Client: The target is a protein with a dinitrogenase iron-molybdenum cofactor biosynthesis-like domain: MKICITSRGTDLFSQCDPRFGRCPYFVIVDHDSMSFEALENPGPLAEGGAGIKAAQALTALNVDVLLTGNMGPNASSVLDAAGIKVYTGIEGTVEDTVSQYRKGQLDLIGDATTSTQHKINSGSKPELSGPKCNKRQ

The starting binder is a nanobody: EVQLVESGGGVVQPGGSLRLSCAASGFTSSTYGDAWYRQAAGIERELIASISNDGYISYVDSVKGRFTISRDNSENTMYLQMNSLRAEDTGLYYCARYDSSGVGRVYWGQGTLVTVSS

Predicted starting complex, target first:
Amino acid sequence: MKICITSRGTDLFSQCDPRFGRCPYFVIVDHDSMSFEALENPGPLAEGGAGIKAAQALTALNVDVLLTGNMGPNASSVLDAAGIKVYTGIEGTVEDTVSQYRKGQLDLIGDATTSTQHKINSGSKPELSGPKCNKRQ
Amino acid sequence: EVQLVESGGGVVQPGGSLRLSCAASGFTSSTYGDAWYRQAAGIERELIASISNDGYISYVDSVKGRFTISRDNSENTMYLQMNSLRAEDTGLYYCARYDSSGVGRVYWGQGTLVTVSS
Repeated sequence: MKICITSRGTDLFSQCDPRFGRCPYFVIVDHDSMSFEALENPGPLAEGGAGIKAAQALTALNVDVLLTGNMGPNASSVLDAAGIKVYTGIEGTVEDTVSQYRKGQLDLIGDATTSTQHKINSGSKPELSGPKCNKRQ
Repeated sequence: EVQLVESGGGVVQPGGSLRLSCAASGFTSSTYGDAWYRQAAGIERELIASISNDGYISYVDSVKGRFTISRDNSENTMYLQMNSLRAEDTGLYYCARYDSSGVGRVYWGQGTLVTVSS
């Protein structure tokens, strides 16, 4: 399983960066071996759409999971379409974020956003951002 | 061939101090992240202190304020100053170096034993 972490630097001890589109580096970790590779994020060079450019670059890297902090909806949609699971709430070093992921301490983005079961805010409650699991049991 | 050699471990009483050294040799790249890990009996090896290749320093909460990681790049040596040692600091201490100049790999030392005992 390959995990991408948004990072300010190029190694496992670098400070993570919560900015998906604007972080300088992606650190890609093989979860089993902890071997890693750092790649420059092309997003910061974009005049606009840094998040989209970063997301497109990431989809080419055969990554299963992204650990980051901030993500816009357009970038999130690109990664979701590519089957990349996105977690937020990272802090500390790159290695700390892998540990947080293993412990279930990060927030999965869009675990409730399916086209058939998206939150029916207009159909049931005004602005209910939470009701995804129906009570059919 | 690359090598990391720890030294400075030993037996010390609670409240005492030790300084660990990690001498690196054979590394040809100029950019490394360095760390100290600790392994107590029956516990997984855990990261306790690190310096990134760009100088970001981090500690686990249980050693903050007591341990200080440092690095002398001219001597290719990393250090861990351990003050106010407690019995729970007993364990095998490993230095690790991550080469970030390509596909990154971690390199490990053999470990140095620290025993905190009255």

Where do they meet?

Consultant: Every structure and outcome here is a computational prediction, and none comes from an assay. Numbering runs sequentially along each chain, without an antibody scheme.

The site spans a target loop around Phe13, a strand carrying Phe36 and a helix carrying Glu95. The binder's Ala35, Ser50, Ser52 and Tyr98 gather around target Phe13, and its Tyr56 rests against target Gln15. Hydrogen bonds link binder Gly33 to target Asp11, binder Asn53 to target Thr10 and Asp11, binder Tyr37 to target Glu95, and binder Gly104 to target Phe36.

Client: How does isoleucine in place of Val103, in CDR3, affect the binder's affinity?

Consultant: It has no discernible effect on predicted affinity. Either side chain only grazes target Phe36, so the extra carbon seems to add little, although binder Ser100 gains contact with that ring. The starting design remains the incumbent, the best so far.

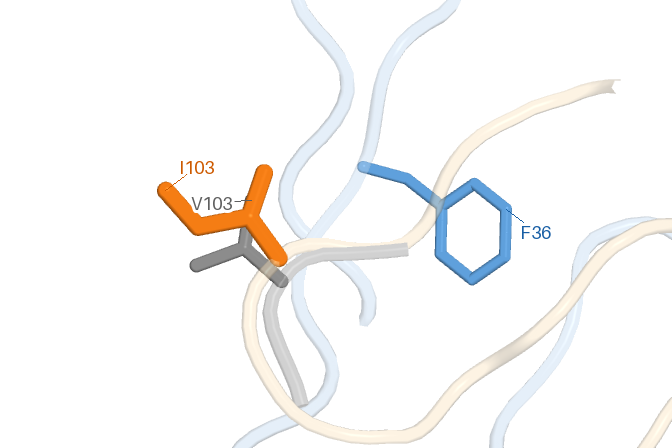
Isoleucine in place of Val103 near target Phe36, with the old side chain gray, the new one orange and target residues blue. The close-ups each come from a single predicted structure, whose polar contacts are dashed; the description keeps to bonds found in a majority of the models.

Client: Relative to the incumbent, would arginine in place of Gly33, in CDR1, raise or lower binding?

Consultant: Lower it, the prediction says. The glycine's backbone hydrogen-bonds to target Asp11, whereas the mutant has no reliable placement. Arginine could in principle pair with aspartate, but there may be too little room here.

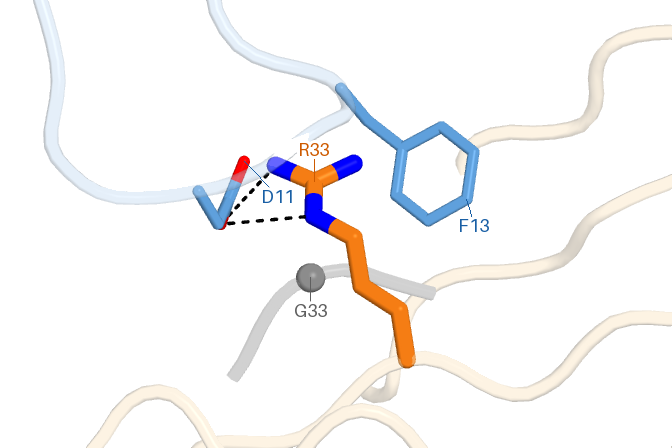
Arginine in place of Gly33, with target Asp11 and Phe13.

Client: Could lysine in place of Tyr56, in CDR2, boost binding?

Consultant: No, it is expected to reduce binding. Tyrosine lies against target Gln15, and with lysine the binder's position becomes uncertain. A flexible, charged chain is probably a poor substitute for a flat ring.

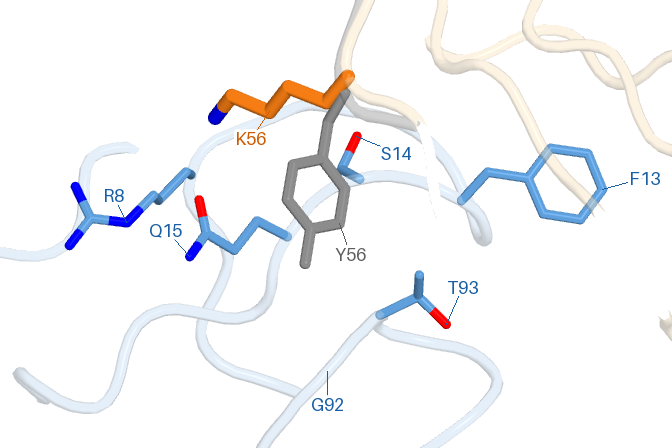
Lysine in place of Tyr56, overlaid on the earlier pose, with target Ser14, Gln15 and Thr93.

Client: I'd welcome your opinion on whether leucine in place of Val106, in CDR3, pushes affinity up or down.

Consultant: Up, as modelled, and this mutant becomes the incumbent. Valine makes no consistent contact, while the longer leucine just reaches target Phe13. Binder Tyr56 also gains contact with target Ser14. A little more hydrophobic cover for the phenylalanine may be what helps.

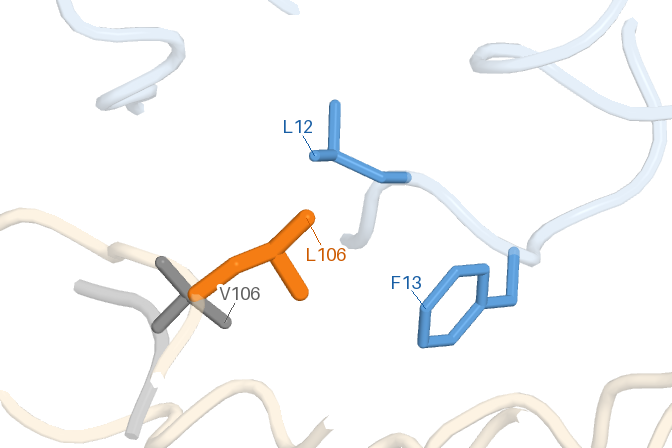
Leucine in place of Val106, with target Leu12 and Phe13.

Client: Does alanine in place of Gly104, in CDR3, strengthen the binder's hold?

Consultant: No, predicted binding stays roughly where it was. The backbone-to-backbone hydrogen bond with target Phe36 survives, and alanine adds some packing against that residue. The methyl seems to fit without real benefit, so glycine stays.

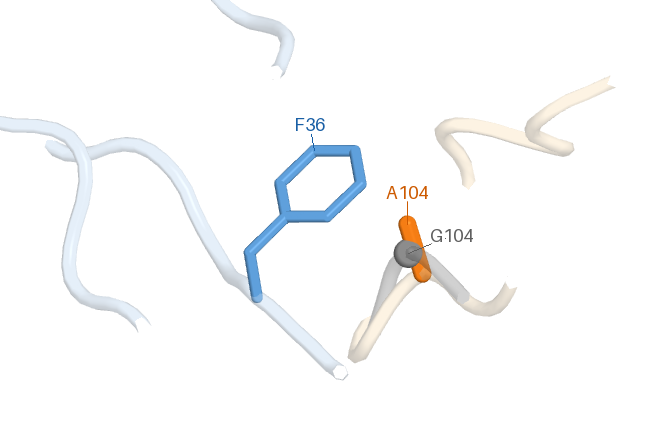
Alanine in place of Gly104, beside target Phe36.

Client: Evaluate the effect of arginine in place of Tyr56 on the binder's affinity.

Consultant: Computed affinity decreases sharply. The incumbent's tyrosine contacts target Ser14 and Gln15, but the mutant settles into no dependable pose. Losing the ring may be the cause, and a positive charge in the vicinity of target Arg8 could contribute.

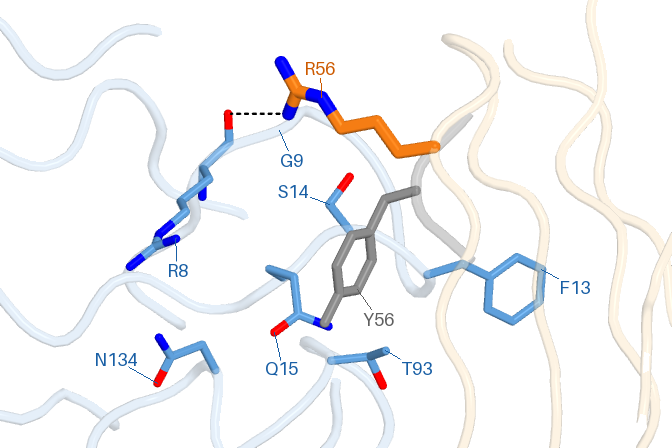
Arginine in place of Tyr56, with target Arg8, Ser14, Gln15 and Thr93.

Client: Would you expect tyrosine in place of Asp34, in CDR1, to raise or lower binding?

Consultant: Raise it, by the prediction, so the mutation joins Leu106 in the incumbent. Both residues merely brush target Phe13, and the mutant loses the contacts of binder Leu47 with target Phe13 and binder Tyr56 with target Ser14. The contacts don't explain the gain.

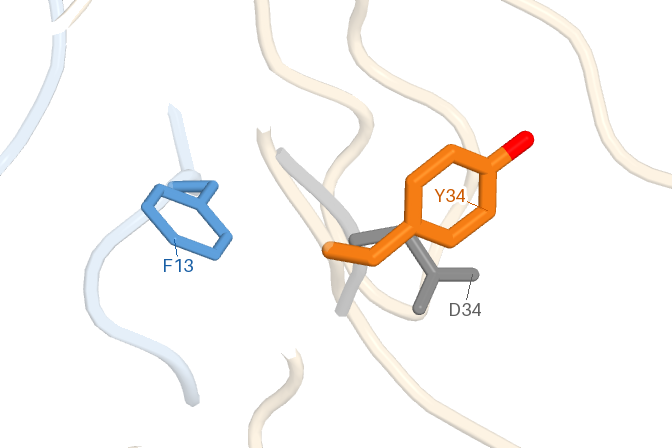
Tyrosine in place of Asp34, near target Phe13.

Client: On this new incumbent, could arginine in place of Tyr56 boost binding?

Consultant: No, it is predicted to reduce binding greatly. Here the binder's tyrosine sits against target Gln15 and Thr93, and arginine again leaves the complex poorly defined. The change in CDR1 apparently does nothing to make this ring dispensable.

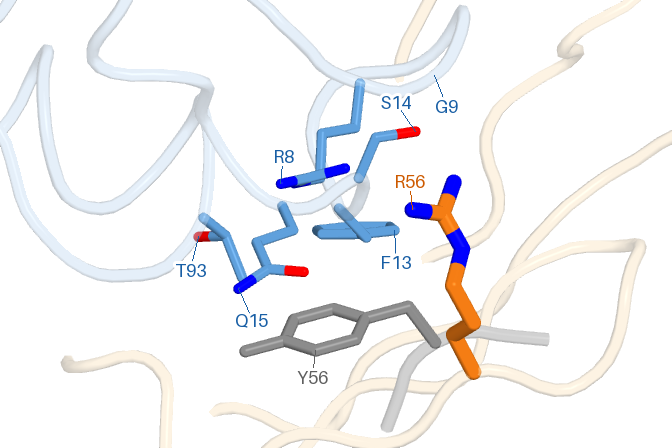
Arginine in place of Tyr56, overlaid on the earlier pose, with target Arg8, Gln15 and Thr93.

Client: In your view, does asparagine in place of Ser52, in CDR2, push affinity up or down?

Consultant: Down, and a long way, as computed. Serine fits against target Phe13 and Ser14. Asparagine keeps the first contact and forms a hydrogen bond with target Ser14, but its neighbours lose out. Binder Asn53 gives up its hydrogen bond to target Thr10 and its packing against Asp11, and binder Tyr56 parts from target Thr93. The larger side chain probably displaces the loop, costing more than the new bond returns.

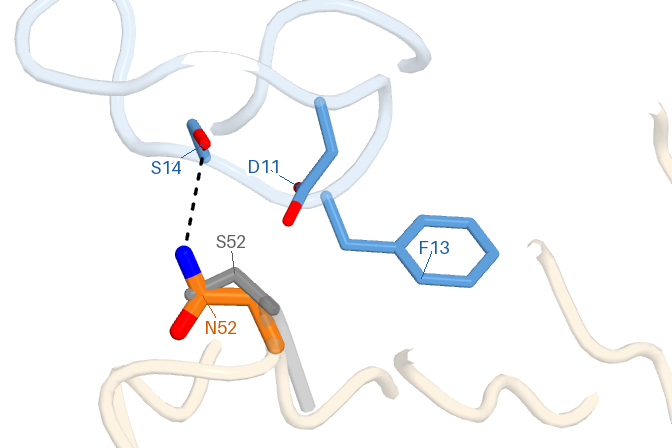
Asparagine in place of Ser52, with target Asp11, Phe13 and Ser14.

Client: Does lysine in place of Ser52 strengthen the binder's hold on the target?

Consultant: No, modelled binding gets much weaker. Serine's fit against target Phe13 and Ser14 gives way to an arrangement too uncertain to interpret. Together with asparagine, this suggests a space that suits only a small residue.

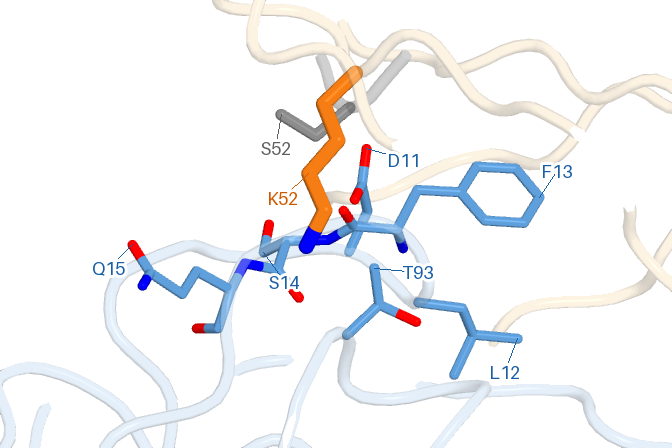
Lysine in place of Ser52, overlaid on the earlier pose, with target Asp11, Phe13 and Ser14.

Client: What effect does tryptophan in place of Ile51, also in CDR2, have on affinity?

Consultant: Predicted affinity increases, and this mutant takes over as the incumbent. Tryptophan, like isoleucine, has only glancing contact with target Phe13, so direct contacts don't account for it. It might help by supporting the shape of CDR2, but that is conjecture.

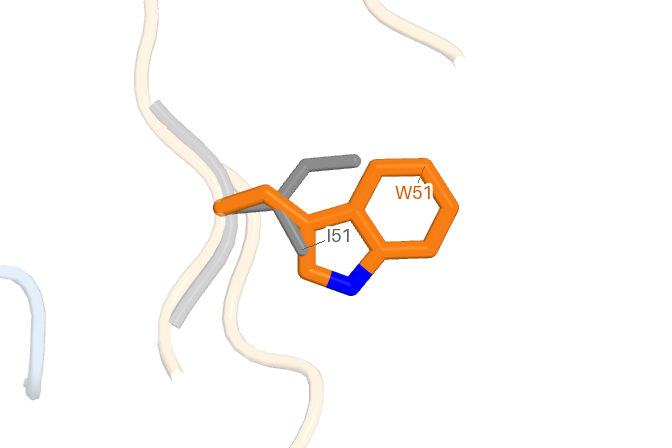
Tryptophan in place of Ile51, with the old binder laid onto the new pose and no target residue close enough to draw.

Client: Against that incumbent, would histidine in place of Tyr56 raise or lower binding?

Consultant: It is expected to lower it substantially. The binder's histidine still meets target Gln15, as tyrosine does, so the contacts alone don't explain the drop. Perhaps the smaller, more polar ring makes a poorer version of the same contact.

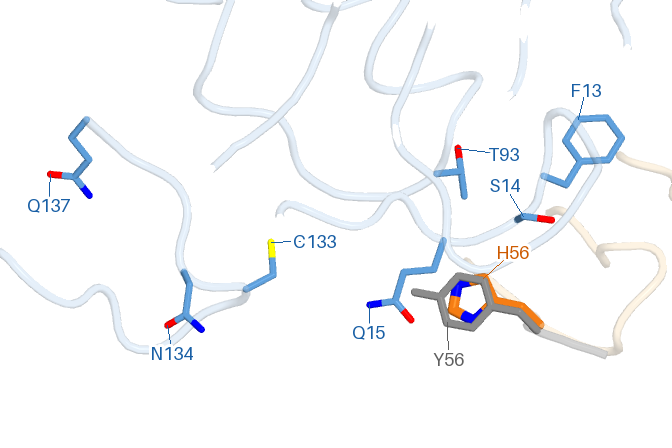
Histidine in place of Tyr56, with target Gln15, Thr93 and Gln137.

Client: Could glutamine in place of Tyr56 boost the binder's affinity?

Consultant: No, computed binding falls steeply. Tyrosine's contact with target Gln15 disappears, and glutamine finds no lasting partner. Since glutamine is neutral, charge alone is unlikely to explain the losses at this position.

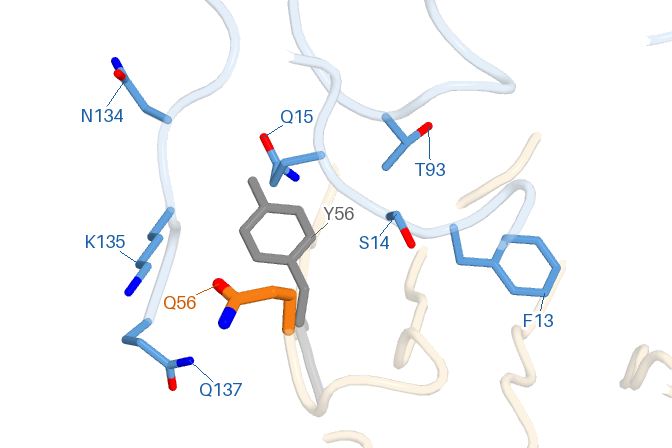
Glutamine in place of Tyr56, with target Ser14, Gln15 and Thr93.

Client: I'd welcome your view on whether isoleucine in place of Tyr98, in CDR3, moves affinity up or down.

Consultant: Up, in the prediction, and the incumbent takes on this mutation. Tyrosine at this stage hydrogen-bonds to target Asp11 and lies against target Asp11, Phe13 and Phe36. Isoleucine gives up the bond but keeps the packing. A compact hydrophobic side chain may fit beside the phenylalanines well enough to outweigh that loss.

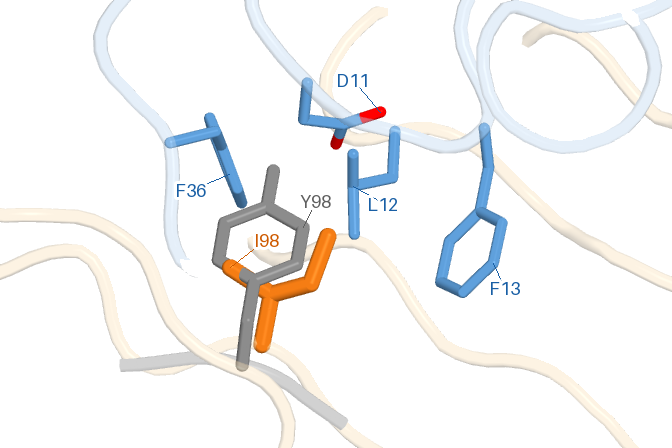
Isoleucine in place of Tyr98, with target Asp11, Leu12, Phe13 and Phe36.

Client: Does valine in place of Gly104 tighten the binder's grip?

Consultant: No, predicted binding gets far weaker. Glycine bonds to the backbone of target Phe36, while the mutant cannot be placed with confidence. Since alanine is tolerated, valine's branched bulk probably keeps the two backbones apart.

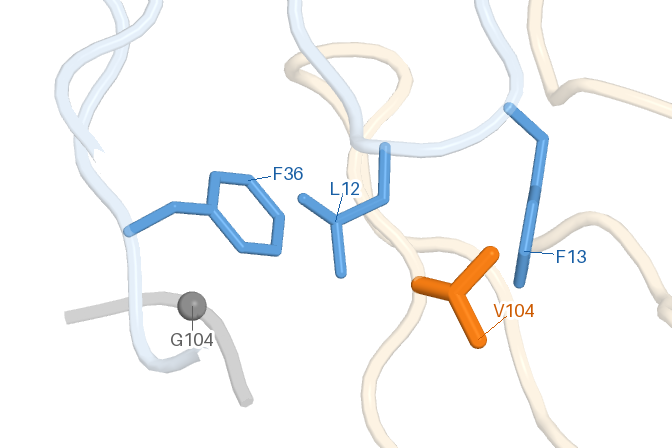
Valine in place of Gly104, overlaid on the earlier pose, with target Leu12, Phe13 and Phe36.

Client: Evaluate arginine in place of Tyr56 on the present incumbent.

Consultant: Modelled affinity decreases by a wide margin. Tyrosine rests on target Gln15 and Thr93, whereas arginine keeps no stable contact. The gains elsewhere do not appear to compensate, so tyrosine stays.

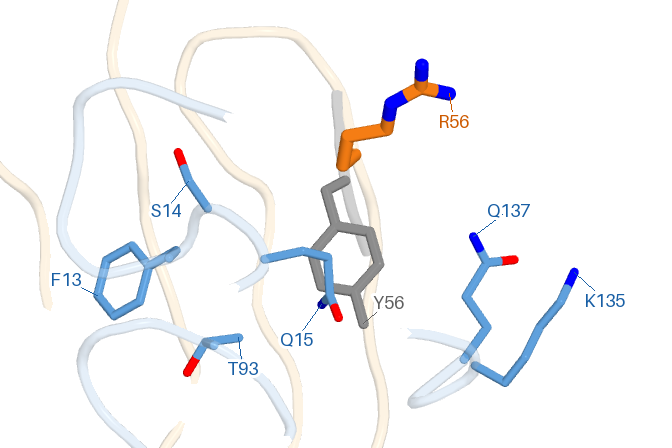
Arginine in place of Tyr56, with target Gln15, Thr93 and Lys135.

Client: Which design comes out best overall?

Consultant: The one combining Tyr34, Trp51, Ile98 and Leu106. It has a confidently modelled interface and is predicted to bind far better than the start: EVQLVESGGGVVQPGGSLRLSCAASGFTSSTYGYAWYRQAAGIERELIASWSNDGYISYVDSVKGRFTISRDNSENTMYLQMNSLRAEDTGLYYCARIDSSGVGRLYWGQGTLVTVSS

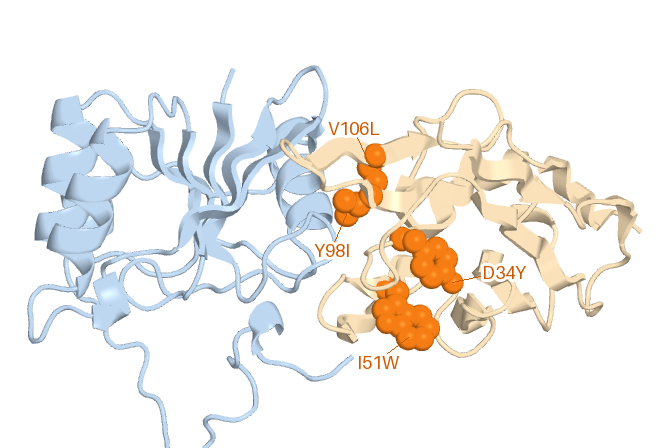
The whole final complex, with the target pale blue, the binder pale orange and the side chains that differ from the start as orange spheres.

Client: So what does this target want from a binder?

Consultant: The predictions favor a close-fitting surround for target Phe13, built from the binder's small Ala35, Ser50 and Ser52, its aromatic Tyr37, and its aliphatic Ile98 and Leu106. Those last two also reach target Phe36 and Leu12, respectively. Around this core, hydrogen bonds run from binder Asn53 to target Thr10 and Asp11, from binder Tyr37 to target Glu95, and from binder Gly104 to the backbone of target Phe36.

On the binder, they also favor tyrosine at 56, against target Gln15 and Thr93, over lysine, arginine, histidine or glutamine. Tyrosine at 34 and tryptophan at 51 are preferred despite scant contact with the target. They argue against adding bulk where small residues sit close to the target: keep serine at 52 over asparagine or lysine, glycine at 33 over arginine, and glycine or alanine at 104 over valine.